The target was SseB protein N-terminal domain-containing protein, from Desulfuromonadaceae, and the binder was a nanobody.

Target sequence: MSQLDQALEACLQDPTKQEDYYRLILNSDFYIPLQEDDSETPMKERDEVLPLIVQNEEKPYLLLFDSEERLNEWAKQPTHFAILTGLAAADLSPPALHWAVNLGGKFVKEFVPDEIAHLKELATEEEPSD

Starting nanobody, numbered sequentially along the chain: EVQLQESGGGLVQAGGSLRLSCAASGRTSSTLDMGWFRQAPGKEREFVAEINWPLGSTYYADSVKGRFTISRDNAKNTVYLQMNSLKPEDTAVYYCAAEPFLGSEYDYWGQGTQVTVSS

Predicted complex (target, then binder):
């Protein structure tokens, strides 16, 4: 069980720990799969690197894994990825984006757009101006 | 709910070929990881092949590598199993199965299609 798995489980048992879980998400590193090329153009020759966005029920999902091992277990093959903190991922997320954290595992967690917006608010409220 | 419908089974001579199809329908059918399993009489159900969505990566049981090919047509939400060089030991009921997008195991199963390989 990863640190994120433990925090999620604790949050499910005790809702007062939800904010602790969100702050852990913001401060954790995530392995984010990238779009695969057509196999005719190597990754380092492309002008830009784009994350893989998966459509489910017409909703766009960013995939975040808390380890390379978990990403590879999901992908069933070696896959190109970027590493971002939860904070950086939230900052780069457009308003309609969903997240699927640790997809394919026992502790998969969906973040809906409102939750991601809340993560952004937590990041800016670190020192309230009052 | 997702519904899975297999087709393409039948009787074939050893060394022959068959192509199985599995049409998926329902609310989340276009985002499912899908696979094929089989069960011979008196044996446990065993894994045959799977295809990962959206990467399209494939994985095969050792007993079928090089002979079977799993593929998918996303526009039709259909997965195929091309079975070549069939052997009598491939005789079984073949089941299509699917894993929901936010799930962790195969939750959806078809009713199965019989494949019989005569010597």
């Amino acid at each position: 069980m990863s640190q994120l798995d433990q925090a999620l489980e604790a949050c499910l048992q005790d809702p007062t720990k939800q904010e602790d879980y969100y702050r852990l998400i913001l401060n954790s590193d995530f392995y984010i799969p990238l779009q695969e090329d057509d196999s005719e153009t190597p990754m380092k020759e492309r002008d830009e690197v784009l994350p893989l966005i998966v459509q489910n029920e017409e909703k766009p999902y960013l995939l975040l894994f808390d380890s390379e091992e978990r990403l590879n277990e999901w992908a069933k093959q070696p896959t190109h990825f970027a590493i971002l903190t939860g904070l950086a991922a939230a900052d780069l997320s457009p308003p309609a984006l969903h997240w699927a954290v640790n997809l394919g595992g026992k502790f998969v967690k969906e973040f809906v757009p409102d939750e991601i917006a809340h993560l952004k608010e937590l990041a800016t409220e670190e020192e309230p101006s009052d | 709910e997702v519904q899975l419908q297999e087709s393409g089974g039948g009787l074939v001579q050893a060394g022959g070929s068959l192509r199985l199809s599995c049409a998926a329908s329902g609310r989340t059918s276009s985002t499912l990881d899908m696979g094929w399993f089989r069960q011979a009489p008196g044996k446990e159900r065993e894994f045959v092949a799977e295809i990962n969505w959206p990467l399209g990566s494939t994985y095969y049981a050792d007993s079928v590598k090089g002979r079977f090919t799993i593929s998918r047509d996303n526009a039709k939400n259909t997965v195929y199993l091309q079975m070549n060089s069939l052997k009598p030991e491939d005789t079984a009921v073949y089941y299509c199965a699917a894993e929901p997008f936010l799930g962790s195991e195969y939750d959806y199963w078809g009713q199965g299609t019989q494949v019989t390989v005569s010597s």

All structures and all binding outcomes described here are computational predictions; none of them was measured in an experiment.

### Phe101Leu

The first mutation replaced Phe101, in the third variable loop (CDR3), with leucine. By the model, this mutant was far less likely to bind than the starting design, which remained the working design. Phe101 had packed against the target's Val54, Asn56, Tyr61 and Leu103. With leucine, the model could no longer settle on a binding arrangement. Leucine is greasy but has no aromatic ring, and that loss probably mattered here.

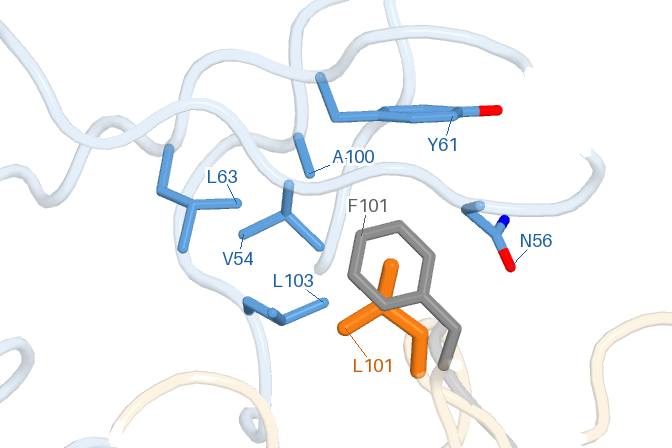
Close-up of Phe101Leu, with the old side chain in gray, the new one in orange and target residues, including Val54, Asn56, Tyr61 and Leu103, in blue. In every panel, a dashed line is a polar contact in that particular model; the text follows the consensus of the predictions, so the two can differ.

### Phe101Met

The same position next received methionine, a longer and more flexible side chain. The mutation was predicted to be strongly deleterious, and the working design stood. The phenylalanine's contacts with the target's Val54, Asn56, Tyr61 and Leu103 were again replaced by no dependable placement. Methionine is also nonpolar, so greasiness alone seemingly could not stand in for the flat ring.

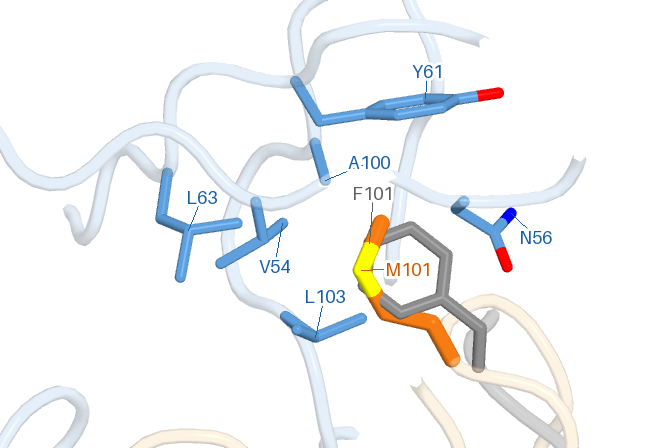
Close-up of Phe101Met beside the target's Val54, Asn56, Tyr61 and Leu103.

### Leu55Lys with Glu99Leu

This mutant combined Leu55Lys in CDR2 with Glu99Leu in CDR3. It ranked far lower than the working design and was set aside. Leu55 had packed on the target's Trp74 and Ala75, whereas Glu99 had only grazed Gly104. The model gave neither new residue a reliable position. A charged lysine seems a poor replacement for a greasy contact, but the two mutations came together and their effects cannot be separated.

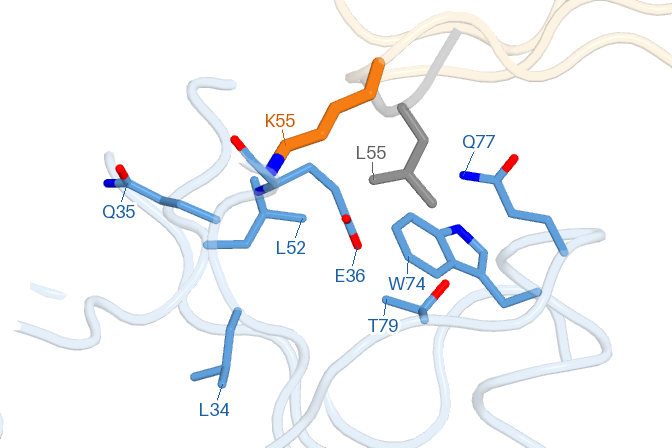
Close-up of Leu55Lys, laid onto the earlier design's pose, with the target's Trp74, Gln77 and Glu36 among the residues drawn.

### Leu55Phe with Ser57Lys

Two CDR2 mutations were made together: Leu55Phe and Ser57Lys. The modelled interaction became much weaker, so the working design did not change. Leu55 had covered the target's Trp74 and Ala75, while the side chain of Ser57 had hydrogen-bonded to the backbone of Ala75 and packed on Gln77. No trustworthy pose remained to show what replaced these contacts. Both new side chains are larger than the old ones, which may have been hard to accommodate, but the pair does not show which one did the harm.

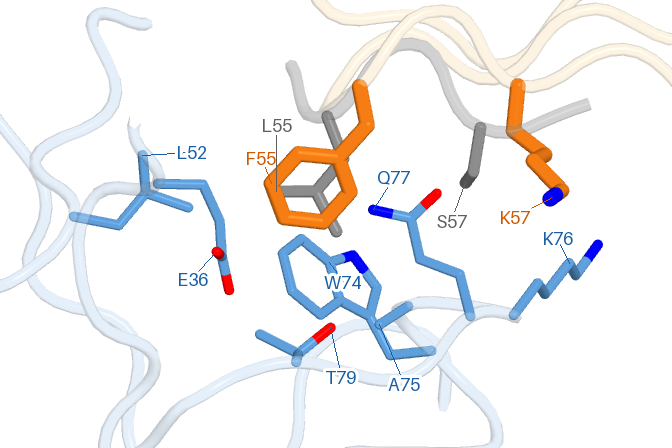
Close-up of Leu55Phe and Ser57Lys near the target's Trp74, Ala75, Lys76 and Gln77.

### Ser29Asn with Thr31Ile

In CDR1, Ser29 became asparagine and Thr31 became isoleucine. This mutant was predicted to bind better, and it became the working design. Ser29 had made no lasting contact; Asn29 packed on the target's Glu57 and formed a hydrogen bond with it, backbone to backbone. Thr31 lost its packing and hydrogen bond to Asn56, and Ile31 made no steady contact in exchange. Nearby, Ser30 now packed on Glu57 and Leu32 on Leu103. The new contacts around Glu57 may have outweighed the loss at Asn56, though the pair was never split.

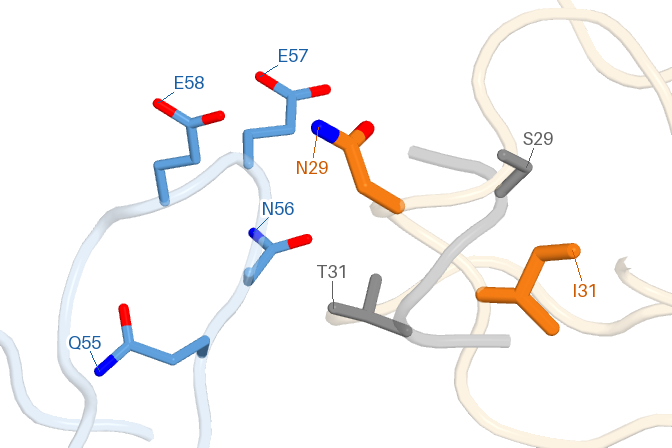
Close-up of Ser29Asn and Thr31Ile near the target's Gln55, Asn56, Glu57 and Glu58.

### Leu102Phe

Leu102, in CDR3, was exchanged for phenylalanine. The mutant ranked lower than the working design, which was kept. Leucine had packed only on the target's Glu110; phenylalanine reached Tyr61, Ala100, Leu103, Val108 and Glu110. Meanwhile, Asn29 lost its packing on Glu57, and Ser104 lost its packing on Lys106. The bulkier ring may have gained its own contacts at the expense of those made elsewhere.

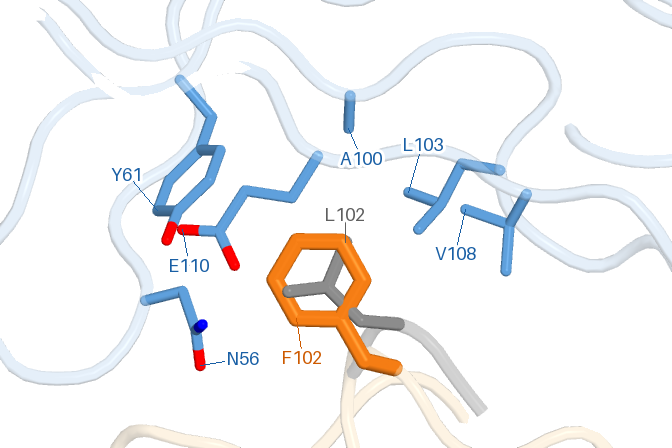
Close-up of Leu102Phe near the target's Tyr61, Ala100, Leu103, Val108 and Glu110.

### Ser30Val

Ser30, in CDR1, was replaced by valine. The model judged this mutant far less likely to bind, and the working design carried on. Serine had hydrogen-bonded to the target's Asn56 and packed on Glu57, but with valine the predicted interface lost its definition. Valine's side chain cannot form hydrogen bonds, a likely handicap beside these polar residues.

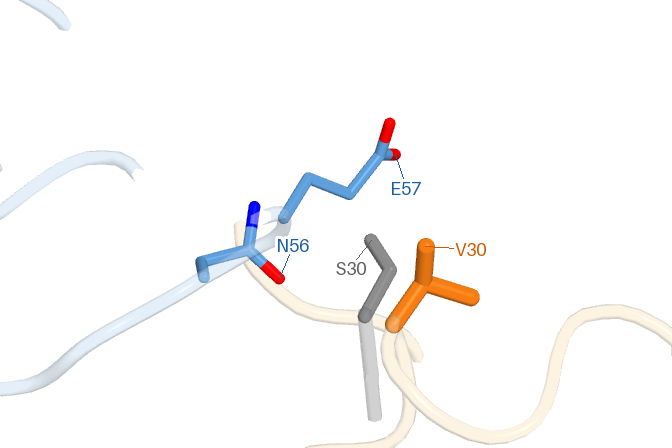
Close-up of Ser30Val near the target's Asn56 and Glu57.

### Ser30Gly

Glycine, which has no side chain beyond a hydrogen, was then placed at position 30. The mutation was predicted to be deleterious, though less severely than valine, and it was not carried forward. The serine's hydrogen bond to the target's Asn56 and its packing on Glu57 shrank to a marginal touch on both residues. The backbone hydrogen bond between Asn29 and Glu57 also disappeared. Loss of the serine hydroxyl is a plausible common cause for both mutants at this position.

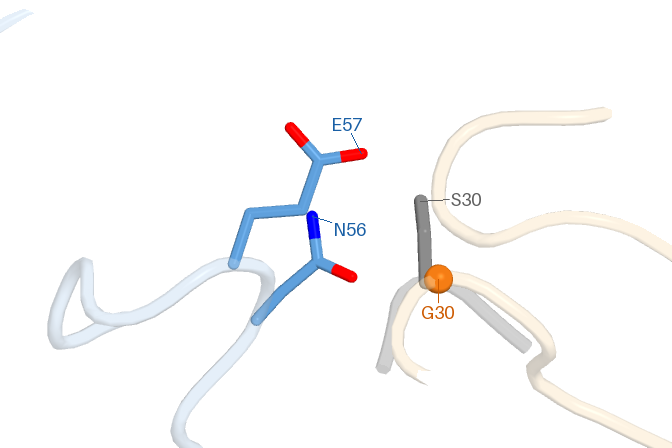
Close-up of Ser30Gly near the target's Asn56 and Glu57.

### Ser57Arg

In CDR2, Ser57 became arginine. The mutant was predicted to bind worse, leaving the working design in place, even though arginine made more contacts than serine. Serine had bonded to the backbone of the target's Ala75 and packed on Gln77. Arginine formed a salt bridge with Glu36 and several contacts with Gln77, Pro78 and Thr79. Elsewhere, Glu50 stopped packing on Lys76, and Asn52 lost its hydrogen bond to the backbone of Trp74. The large side chain may have disturbed those neighbors.

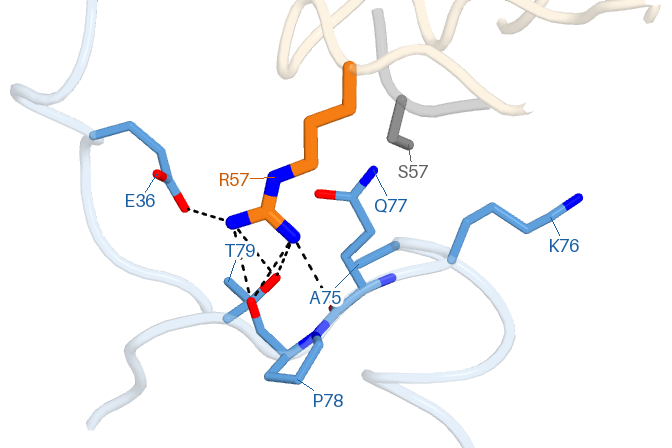
Close-up of Ser57Arg near the target's Glu36, Gln77, Pro78 and Thr79.

### Leu55Asp

Position 55 was mutated to aspartate, this time alone. The modelled interaction weakened greatly, and the working design was retained. Leucine's packing on the target's Trp74 and Ala75 gave way to an interface the model could not resolve. A small, negatively charged side chain is a poor match for that greasy contact, which probably explains the drop.

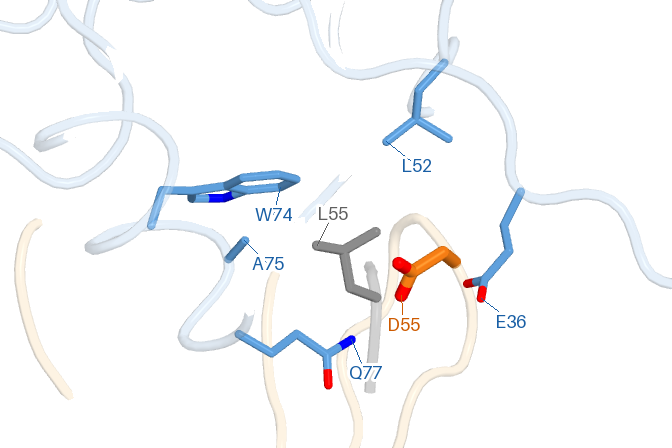
Close-up of Leu55Asp near the target's Trp74, Ala75 and Gln77.

### Asn29His

Asn29, in CDR1, was changed to histidine. This mutant ranked far below the working design and was dropped. Asparagine had packed on the target's Glu57 and shared a backbone-to-backbone hydrogen bond with it; histidine had no confidently modelled position. Since that bond did not involve the side chain, the contacts do not explain why histidine failed to keep it.

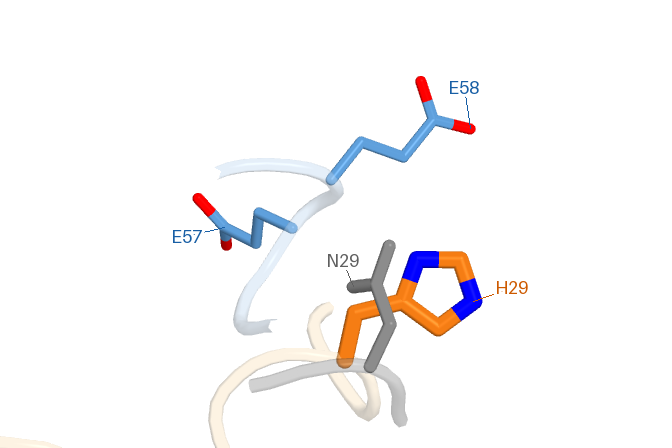
Close-up of Asn29His near the target's Glu57 and Glu58.

### Asn29Thr

Threonine was tried at the same position. It was predicted to be deleterious, so asparagine stayed in the working design. The packing and backbone hydrogen bond with the target's Glu57 were lost, and Thr29 only skimmed Asn56 and Glu57. The weaker hold on Glu57 fits the lower rank, although it is not clear why threonine loosened it.

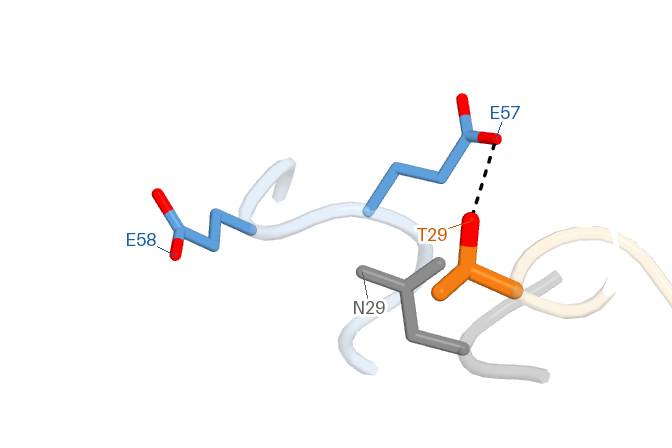
Close-up of Asn29Thr near the target's Glu57 and Glu58.

### Glu99Ile

Glu99, in CDR3, was replaced by isoleucine. The mutant was more likely to bind, by the model, and became the working design. Glutamate had scarcely met the target's Gly104, and isoleucine made no steady contact at all. Around it, Ser30 gained a hydrogen bond to Glu57, while Ser104 shifted its packing from Lys106 to Gly105. Removing a charge that had no partner may have helped, but the contacts give only indirect support.

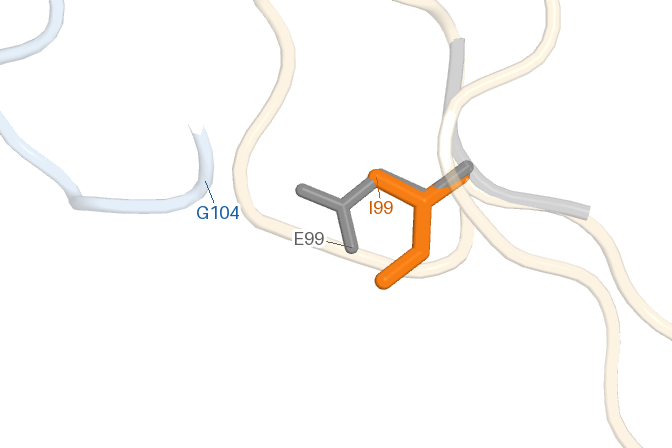
Close-up of Glu99Ile near the target's Gly104.

### Ser104Thr

Ser104, also in CDR3, became threonine, which is larger by one methyl group. It ranked lower, and the working design was unchanged. Serine had packed on the target's Gly105; threonine kept that contact and added Lys106. The listed contacts therefore do not account for the loss.

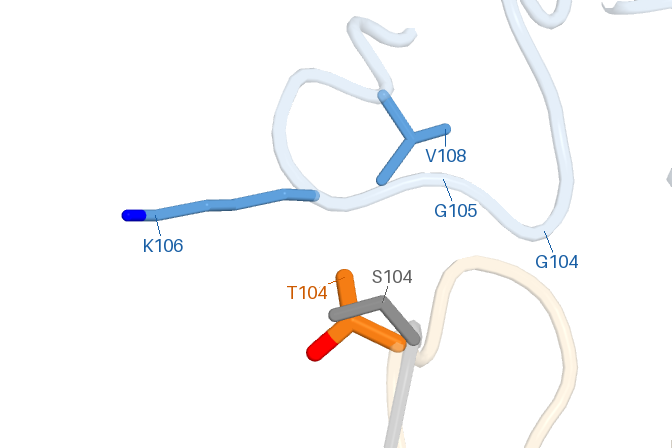
Close-up of Ser104Thr near the target's Gly104, Gly105, Lys106 and Val108.

### Phe101Gln

Position 101 was revisited with glutamine, which is polar. The mutation was predicted to be strongly deleterious, and phenylalanine was kept. Its packing on the target's Val54, Asn56, Tyr61 and Leu103 was replaced by no credible arrangement. Like leucine and methionine, glutamine lacks an aromatic ring, and its polarity probably suits this largely greasy patch even less.

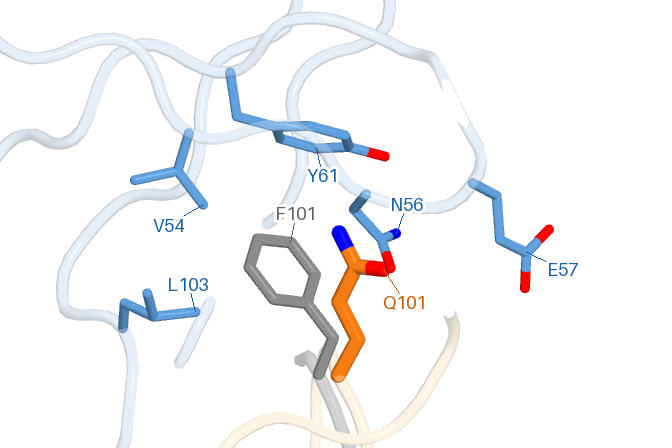
Close-up of Phe101Gln, laid onto the earlier design's pose, near the target's Val54, Asn56, Tyr61 and Leu103.

### Pro54Ser

Pro54, in CDR2, was exchanged for serine. The mutant was predicted to bind far better and became the working design. Proline had packed on the target's Val54 and Trp74, whereas serine made only faint contact with them. The gain thus came despite a thinner local interface, and the contacts do not explain it.

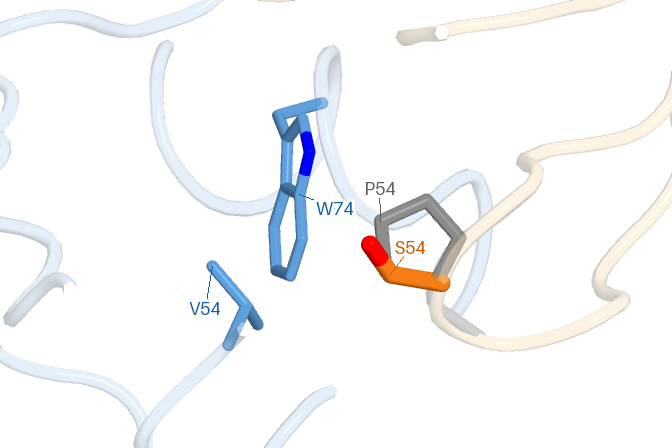
Close-up of Pro54Ser near the target's Val54 and Trp74.

### Asn29Ser with Ser57Arg

This mutant returned position 29 to serine and again placed arginine at 57. It was predicted to bind far worse, so the working design stood. Ser29 lost the packing and backbone bond that Asn29 had made with the target's Glu57. Arg57 gave up the serine's bond to the backbone of Ala75, while forming a salt bridge with Glu36 and keeping its packing on Lys76 and Gln77. Weaker contact with Glu57 may have contributed, but the two effects cannot be divided.

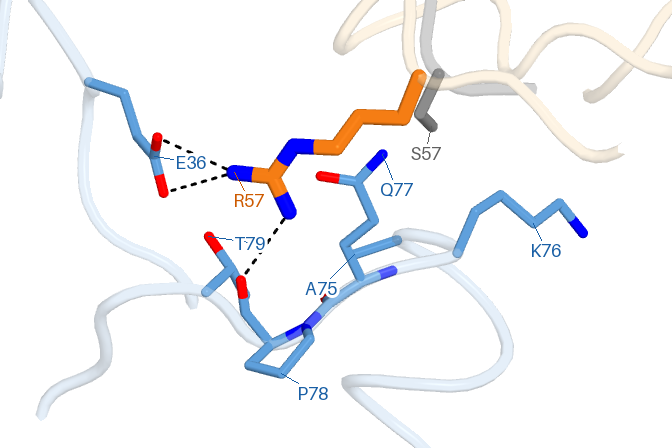
Close-up of Ser57Arg near the target's Glu36, Lys76, Gln77 and Thr79.

### The resulting design

The best-ranked design overall carried Ser29Asn, Thr31Ile, Pro54Ser and Glu99Ile. It was predicted to bind far better than the starting nanobody, with a confidently modelled interface.

Final nanobody: EVQLQESGGGLVQAGGSLRLSCAASGRTNSILDMGWFRQAPGKEREFVAEINWSLGSTYYADSVKGRFTISRDNAKNTVYLQMNSLKPEDTAVYYCAAIPFLGSEYDYWGQGTQVTVSS

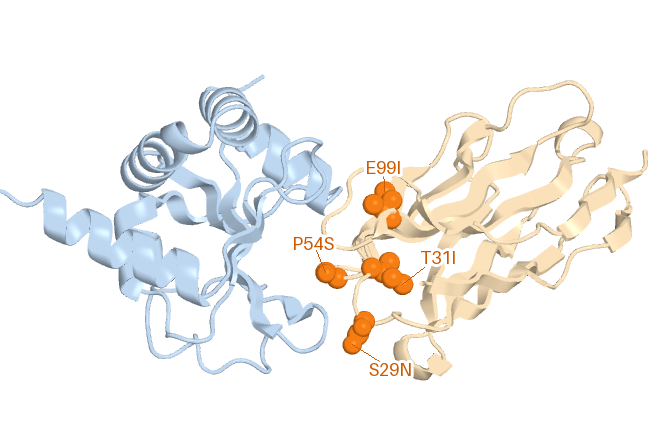
The whole final complex, with the target in pale blue, the binder in pale orange and the side chains that differ from the start as orange spheres.

### What this target wants from a binder

The predictions favored an aromatic anchor at position 101: phenylalanine filled the patch formed by the target's Val54, Asn56, Tyr61 and Leu103, and leucine, methionine and glutamine all ranked far below it. Position 55 favored leucine against Trp74 and Ala75. Aspartate was strongly disfavored there; lysine and phenylalanine also lost, but only alongside other mutations.

Around the target's Glu57, the model favored asparagine at 29 and a small, hydroxyl-bearing serine at 30. Arg27 formed a salt bridge with Glu57, while Asp33 and Glu50 did so with Lys76. These charge pairs look worth keeping, although none was tested by mutation. The value of Ile31 alone remained open.

Serine was also preferred at 57, where it bonded to the backbone of Ala75, and at 104, beside Gly105. Leucine outranked phenylalanine at 102. Serine at 54 and isoleucine at 99 were favored for reasons the contacts left largely unexplained.

The predictions advise against charge at position 55, loss of the ring at 101 and oversized side chains at 57 and 102. They also caution against counting contacts alone: Phe102, Arg57 and Thr104 each touched more of the target, yet ranked lower.